Scientist: What surface does this nanobody cover on the bacterial type IV pilus biogenesis protein PilZ?

The target sequence is: MIDLVVNFDTLHQLYRAYMPFIQPAGLFIATSESHYLGQELTIAYQLPGSVNKHEFQGMVVWINPLGASGGRPAGIGIKILSDAELHKQHIETLLARELASGDLTCTM

The starting nanobody is: QLQLVESGGGLVQAGGSMRLSCAASRNSNFPGMGWHRQAPGKQRELVAKIFGSVTYYADSVKGRFTISRDNTKNTVYLQMNSLKVEDTAVYYCAAEAFFTGEWYWGQGTQVTVSS

Backbone model:
Amino acid sequence: MIDLVVNFDTLHQLYRAYMPFIQPAGLFIATSESHYLGQELTIAYQLPGSVNKHEFQGMVVWINPLGASGGRPAGIGIKILSDAELHKQHIETLLARELASGDLTCTM
Amino acid sequence: QLQLVESGGGLVQAGGSMRLSCAASRNSNFPGMGWHRQAPGKQRELVAKIFGSVTYYADSVKGRFTISRDNTKNTVYLQMNSLKVEDTAVYYCAAEAFFTGEWYWGQGTQVTVSS
């Protein structure tokens, strides 16, 4: 059973969602649904330019409430619990292309 | 409140090496940190950036400069080798907070490369 699905349409969306400061890695997922810290979820995601679906078991480690100012919608920060190095590699390989693109507005 | 503090700048001869450090005043959620520089009469330019495990370097410094970050992630470093007179600038540490999108900049540290 998949609890949440996120489709990253652009590298910029992935860049803004990726939480490398969460060990081993994390993703921010926009949602208006209620969650609680420590909640375990099955997450499915799709990377930009790929039809492949990826899945991981995650844990809620952050909650950004509705109405928060500062450029982020309501949502949750999810620590990646299963196969984290594989997911980290997939994400960071794509983000390296973004940083190497020469478009400085996309690398911020 | 939260501050980025650079250290390590100074005077060095061309061909020499120098290491800059930048520490955040408290633990913060920065996905990436970077170094910028501004030479006299020029605009501030990105020198190097580290985001997660991924690094980026401006063409003018590739192969000579190395950016790295402490595993605790409060501190970023810039190792500068084979320094040239044109590397003379004020070097600024910069980071964007993940949740607020707010940019933080250090006060800058002067690097002067003499011939």

Colleague: It covers a patch of helices, strands and loops, with both hydrophobic and charged side chains. The structures and binding effects are computed, not measured, and may be mistaken. Numbering runs sequentially along each chain, without an antibody scheme. Each design is compared with its parent, the best design so far.

Scientist: What does F51A do in the binder's CDR2?

Colleague: Phe51 rests against target Tyr15, Tyr18 and Leu95. Alanine is strongly disfavored by the calculation. No reliable binding pose emerges, probably because a methyl group leaves this hydrophobic site underfilled.

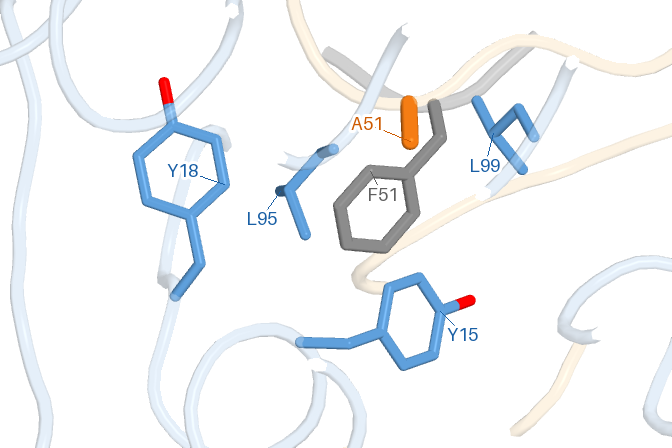
F51A beside target Tyr15, Tyr18 and Leu95, with the old side chain gray, the new one orange and target residues blue. These views use one predicted model apiece and draw its polar contacts as dashes; the text follows the consensus of the predictions, so the two can differ.

Scientist: And N29D, in CDR1?

Colleague: Asn29 lies against target Phe21. Predicted affinity is about unchanged, so asparagine stays. The similarly sized aspartate keeps that contact, and binder Phe99 also reaches the ring. Charge seems to matter little here.

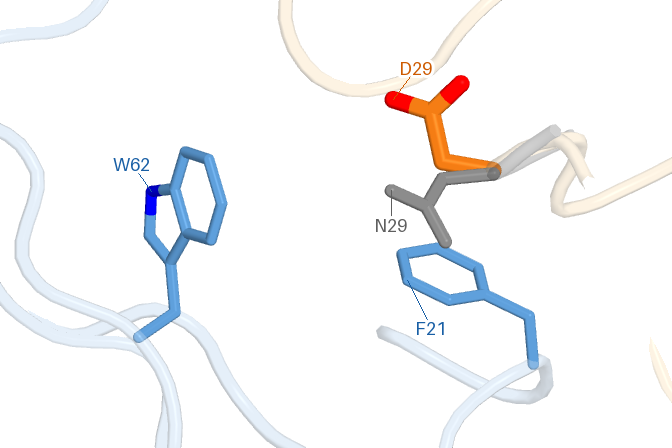
N29D with target Phe21 and Trp62.

Scientist: What about E96I, in CDR3?

Colleague: Glu96 has no consistent target contact. The predicted effect is negative. Isoleucine reaches target Met108, but binder Phe51 loses target Tyr18, and binder Phe99 loses target Met19 and Phe28. The new contact may come at the expense of packing elsewhere.

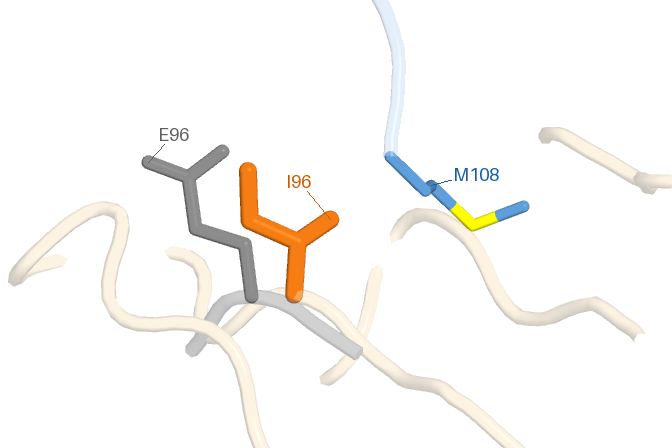
E96I with target Met108.

Scientist: How do S53G, F98K and W103A fare together?

Colleague: Ser53 hydrogen-bonds to target Glu92, and Trp103 touches target Met108. Phe98, in CDR3, nestles among target Ala17, Met19, Phe21, Phe28 and Arg72, its backbone bonding to that arginine. Predicted affinity decreases sharply, with no dependable pose. Putting a charge in Phe98's largely hydrophobic site is a plausible cause, but the substitutions aren't separated.

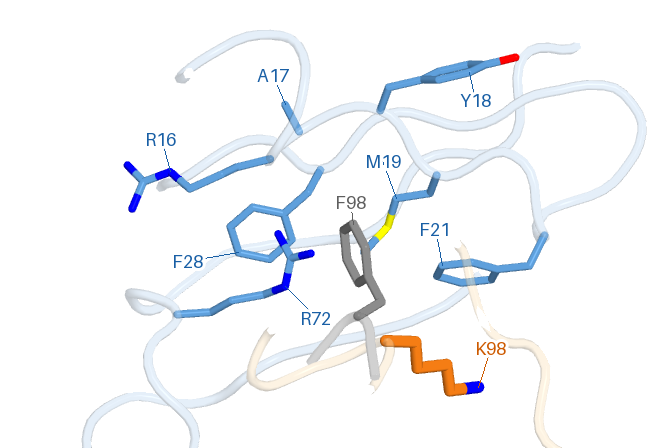
F98K among target Met19, Phe21, Phe28 and Arg72.

Scientist: What about K49Y, F51W and E96I?

Colleague: Lys49, in CDR2, hydrogen-bonds to target Tyr15; Phe51 meets target Tyr15, Tyr18 and Leu95; Glu96 has no regular partner. The calculation strongly disfavors the combination and cannot place it reliably. Two bulkier rings might crowd the interface, though E96I is already unfavorable alone.

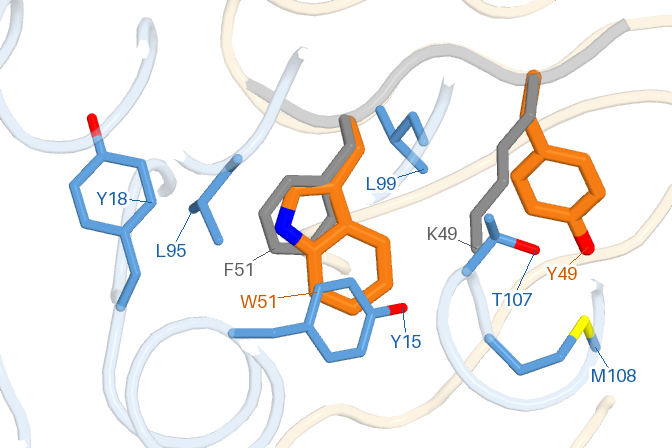
F51W and K49Y laid onto the parent's pose, near target Tyr15, Tyr18, Leu95 and Leu99.

Scientist: And F98M by itself?

Colleague: Phe98 occupies the site around target Met19, Phe21, Phe28 and Arg72. The predicted effect is strongly negative, and the pose becomes uncertain. Methionine is also hydrophobic, which suggests that the ring's size and flat shape matter.

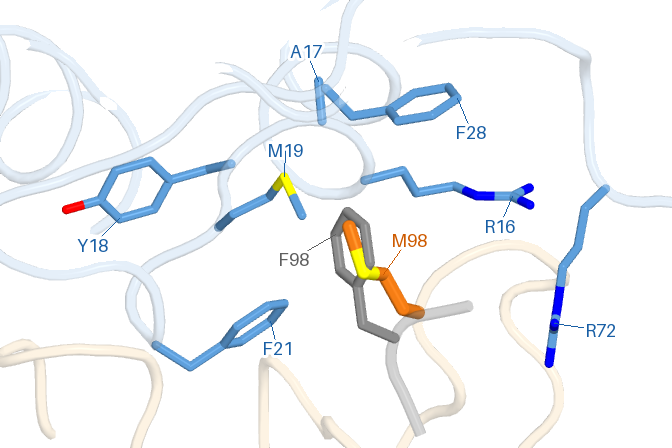
F98M with target Met19, Phe21, Phe28 and Arg72.

Scientist: What happens with F30R, F98R and F99L?

Colleague: Phe30, in CDR1, grazes target Phe21. Phe98 fills the site just described, and neighboring Phe99 contacts target Met19, Phe28 and Trp62. Predicted affinity decreases greatly, leaving no trustworthy pose. Losing the Phe98 ring could be enough, though the individual effects are unresolved.

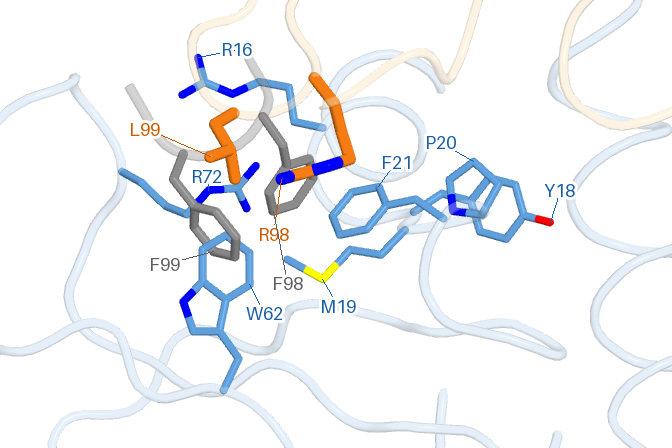
F98R and F99L with target Met19, Phe21, Trp62 and Arg72.

Scientist: How about E96F?

Colleague: Glu96 makes no lasting target contact in the parent. Phenylalanine is heavily disfavored by the calculation, and there is no reliable pose to explain why. Since isoleucine also loses, this position may prefer a polar or acidic side chain.

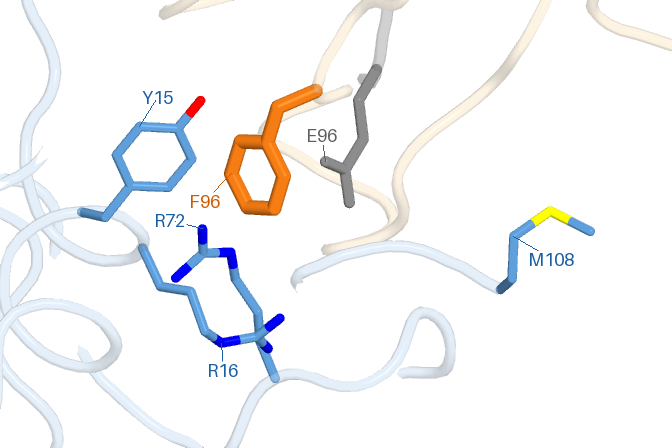
E96F near target Tyr15, Arg16, Arg72 and Met108.

Scientist: What does G101N do in CDR3?

Colleague: Gly101 only brushes target Gly70. The predicted effect is neutral, so the starting design remains the parent. Asparagine hydrogen-bonds to target Arg16 and the Gly70 backbone, perhaps merely replacing bonds to water.

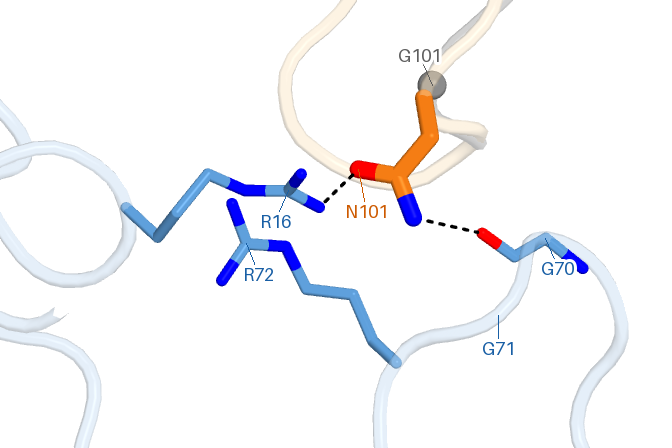
G101N with target Arg16 and Gly70.

Scientist: And F51L?

Colleague: Phe51 contacts target Tyr15, Tyr18 and Leu95. Predicted affinity increases, and this design becomes the parent. Leucine keeps target Tyr15 and Leu95 and trades Tyr18 for Leu99, while binder Tyr56 gains target Ala100. A branched side chain may fit against the helix better than a ring while supplying the bulk alanine lacks.

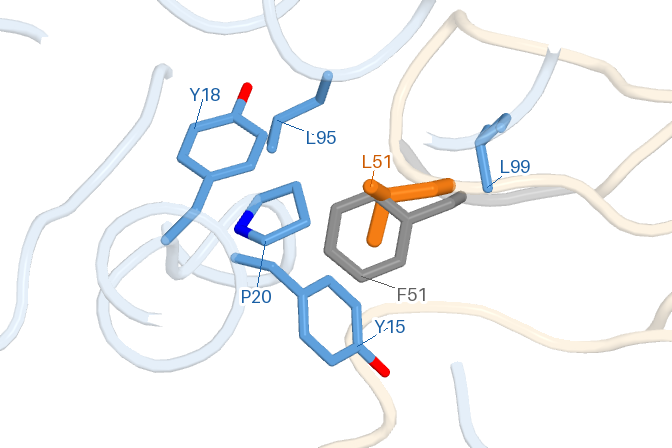
F51L with target Tyr15, Tyr18, Leu95 and Leu99.

Scientist: What about adding F30W, K49R and G101Y?

Colleague: Phe30 and Gly101 lightly touch target Phe21 and Gly70, respectively, and Lys49 now lies against target Leu99 and Met108. The calculation disfavors this design. Trp30 still only grazes its partner. Arg49 touches target Leu99 and Leu104 and hydrogen-bonds to Tyr15 and the Leu104 backbone, while binder Tyr101 meets target Arg16, Gly71 and Arg72. These added contacts don't explain the loss.

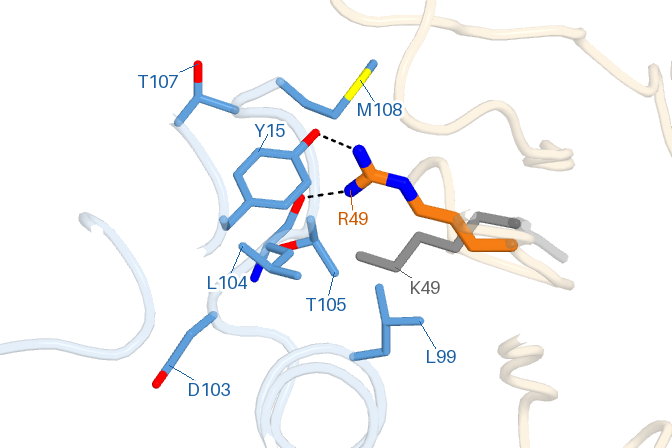
K49R with target Tyr15, Leu99, Leu104 and Met108.

Scientist: How does L51R fare?

Colleague: Leu51 sits against target Tyr15, Leu95 and Leu99. Predicted affinity decreases, so leucine stays. Arginine hydrogen-bonds to the side chain and backbone of target Tyr15 but loses Leu95. Binder Glu96 and Phe98 gain hydrogen bonds, yet CDR3 loses some packing against target Arg16, Ala17 and Met19. The new bonds probably don't repay placing a charge in a hydrophobic site.

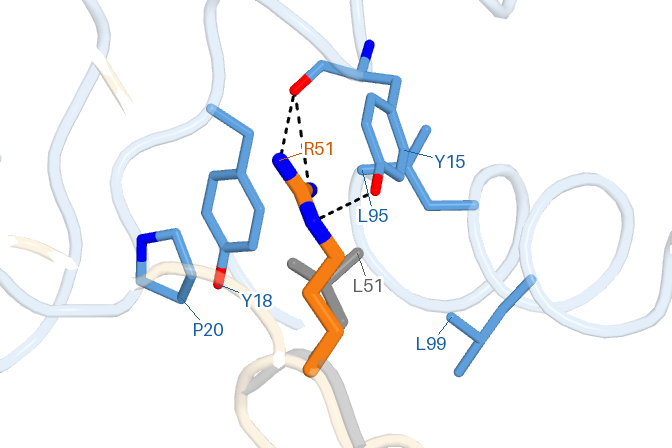
L51R with target Tyr15, Leu95 and Leu99.

Scientist: And P31S, in CDR1?

Colleague: Pro31 leans on target Pro20 and Phe21. The predicted effect is positive, and serine joins Leu51 in the parent. Ser31 exchanges that packing for a hydrogen bond to target Tyr15, and binder Glu96 bonds to the same tyrosine. These polar partners may help, as may freeing the backbone from proline's ring.

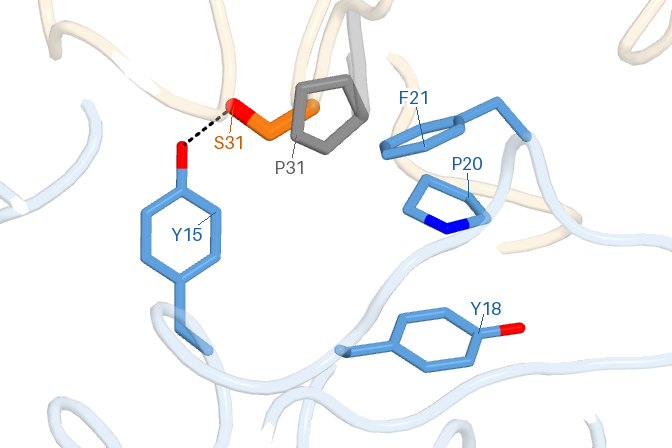
P31S with target Tyr15, Pro20 and Phe21.

Scientist: What does V54I do in CDR2?

Colleague: Val54 lies along a target helix, at Glu92, Ala96 and Leu99. Predicted affinity hardly moves, so valine stays. Isoleucine also reaches target Leu95, but valine apparently covers this surface well enough.

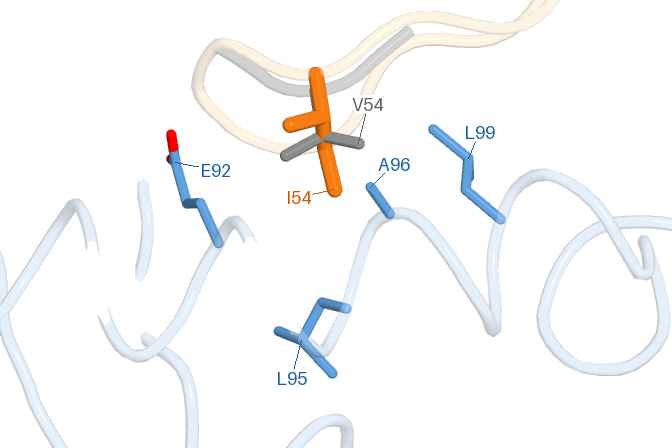
V54I with target Glu92, Leu95, Ala96 and Leu99.

Scientist: What about S28V, G32N and F99L together?

Colleague: In CDR1, Ser28 has no persistent target contact and Gly32 skims target Tyr15. Phe99 touches target Met19, Phe21, Phe28 and Trp62. The combination is favored by the calculation, and all three substitutions carry forward.

Val28 still has no steady partner. Asn32 hydrogen-bonds to target Tyr15 and the Leu104 backbone, while binder Ser31 loses its bond. Binder Leu99 keeps only target Trp62. Binder Phe98 leaves target Ala17, reaches Trp62 and bonds through its backbone to Arg16. Asparagine's bridging or the resettled CDR3 could account for the gain, but no substitution can be credited alone.

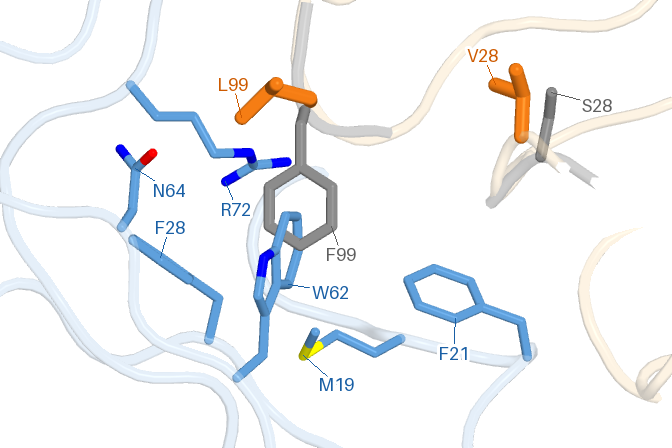
F99L and S28V, with target Met19, Phe21, Phe28 and Trp62.

Scientist: And V54I on this parent?

Colleague: Val54 still meets target Glu92, Ala96 and Leu99. The calculation shows no real preference, and valine is retained. Isoleucine again adds target Leu95, suggesting room for an extra carbon but little need for it.

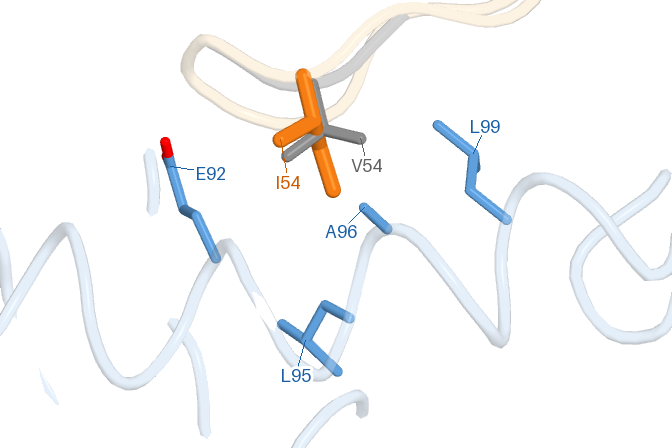
V54I beside target Glu92, Leu95, Ala96 and Leu99.

Scientist: Which design comes out best overall?

Colleague: The one carrying S28V, P31S, G32N, F51L and F99L. It is strongly favored over the start by the calculation, and its interface is modelled with confidence.

Its sequence is: QLQLVESGGGLVQAGGSMRLSCAASRNVNFSNMGWHRQAPGKQRELVAKILGSVTYYADSVKGRFTISRDNTKNTVYLQMNSLKVEDTAVYYCAAEAFLTGEWYWGQGTQVTVSS

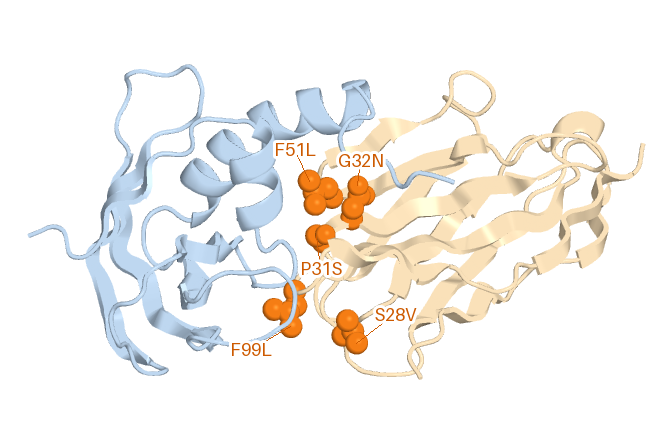
The final complex, with the target pale blue, the binder pale orange and side chains that differ from the start as orange spheres.

Scientist: So what does this target want from a binder?

Colleague: The predictions favor phenylalanine at binder position 98, among target Met19, Phe21, Phe28, Trp62 and Arg72, and a medium-sized hydrophobic residue at 51, against target Tyr15, Leu95 and Leu99. Along the target helix, binder Val54 and Tyr56 add packing, while Ser53 hydrogen-bonds to target Lys88 and Glu92, and binder Lys49 to target Thr105 and the Leu99 backbone.

They also favor serine over proline at binder position 31, and the best design offers target Tyr15 polar partners in binder Asn32 and Glu96. Leucine is acceptable at binder position 99, at least alongside S28V and G32N.

The predictions argue against replacing Phe98, putting alanine or arginine at 51, or making 96 hydrophobic. Extra contacts alone, as at 54 and 101, need not increase predicted affinity.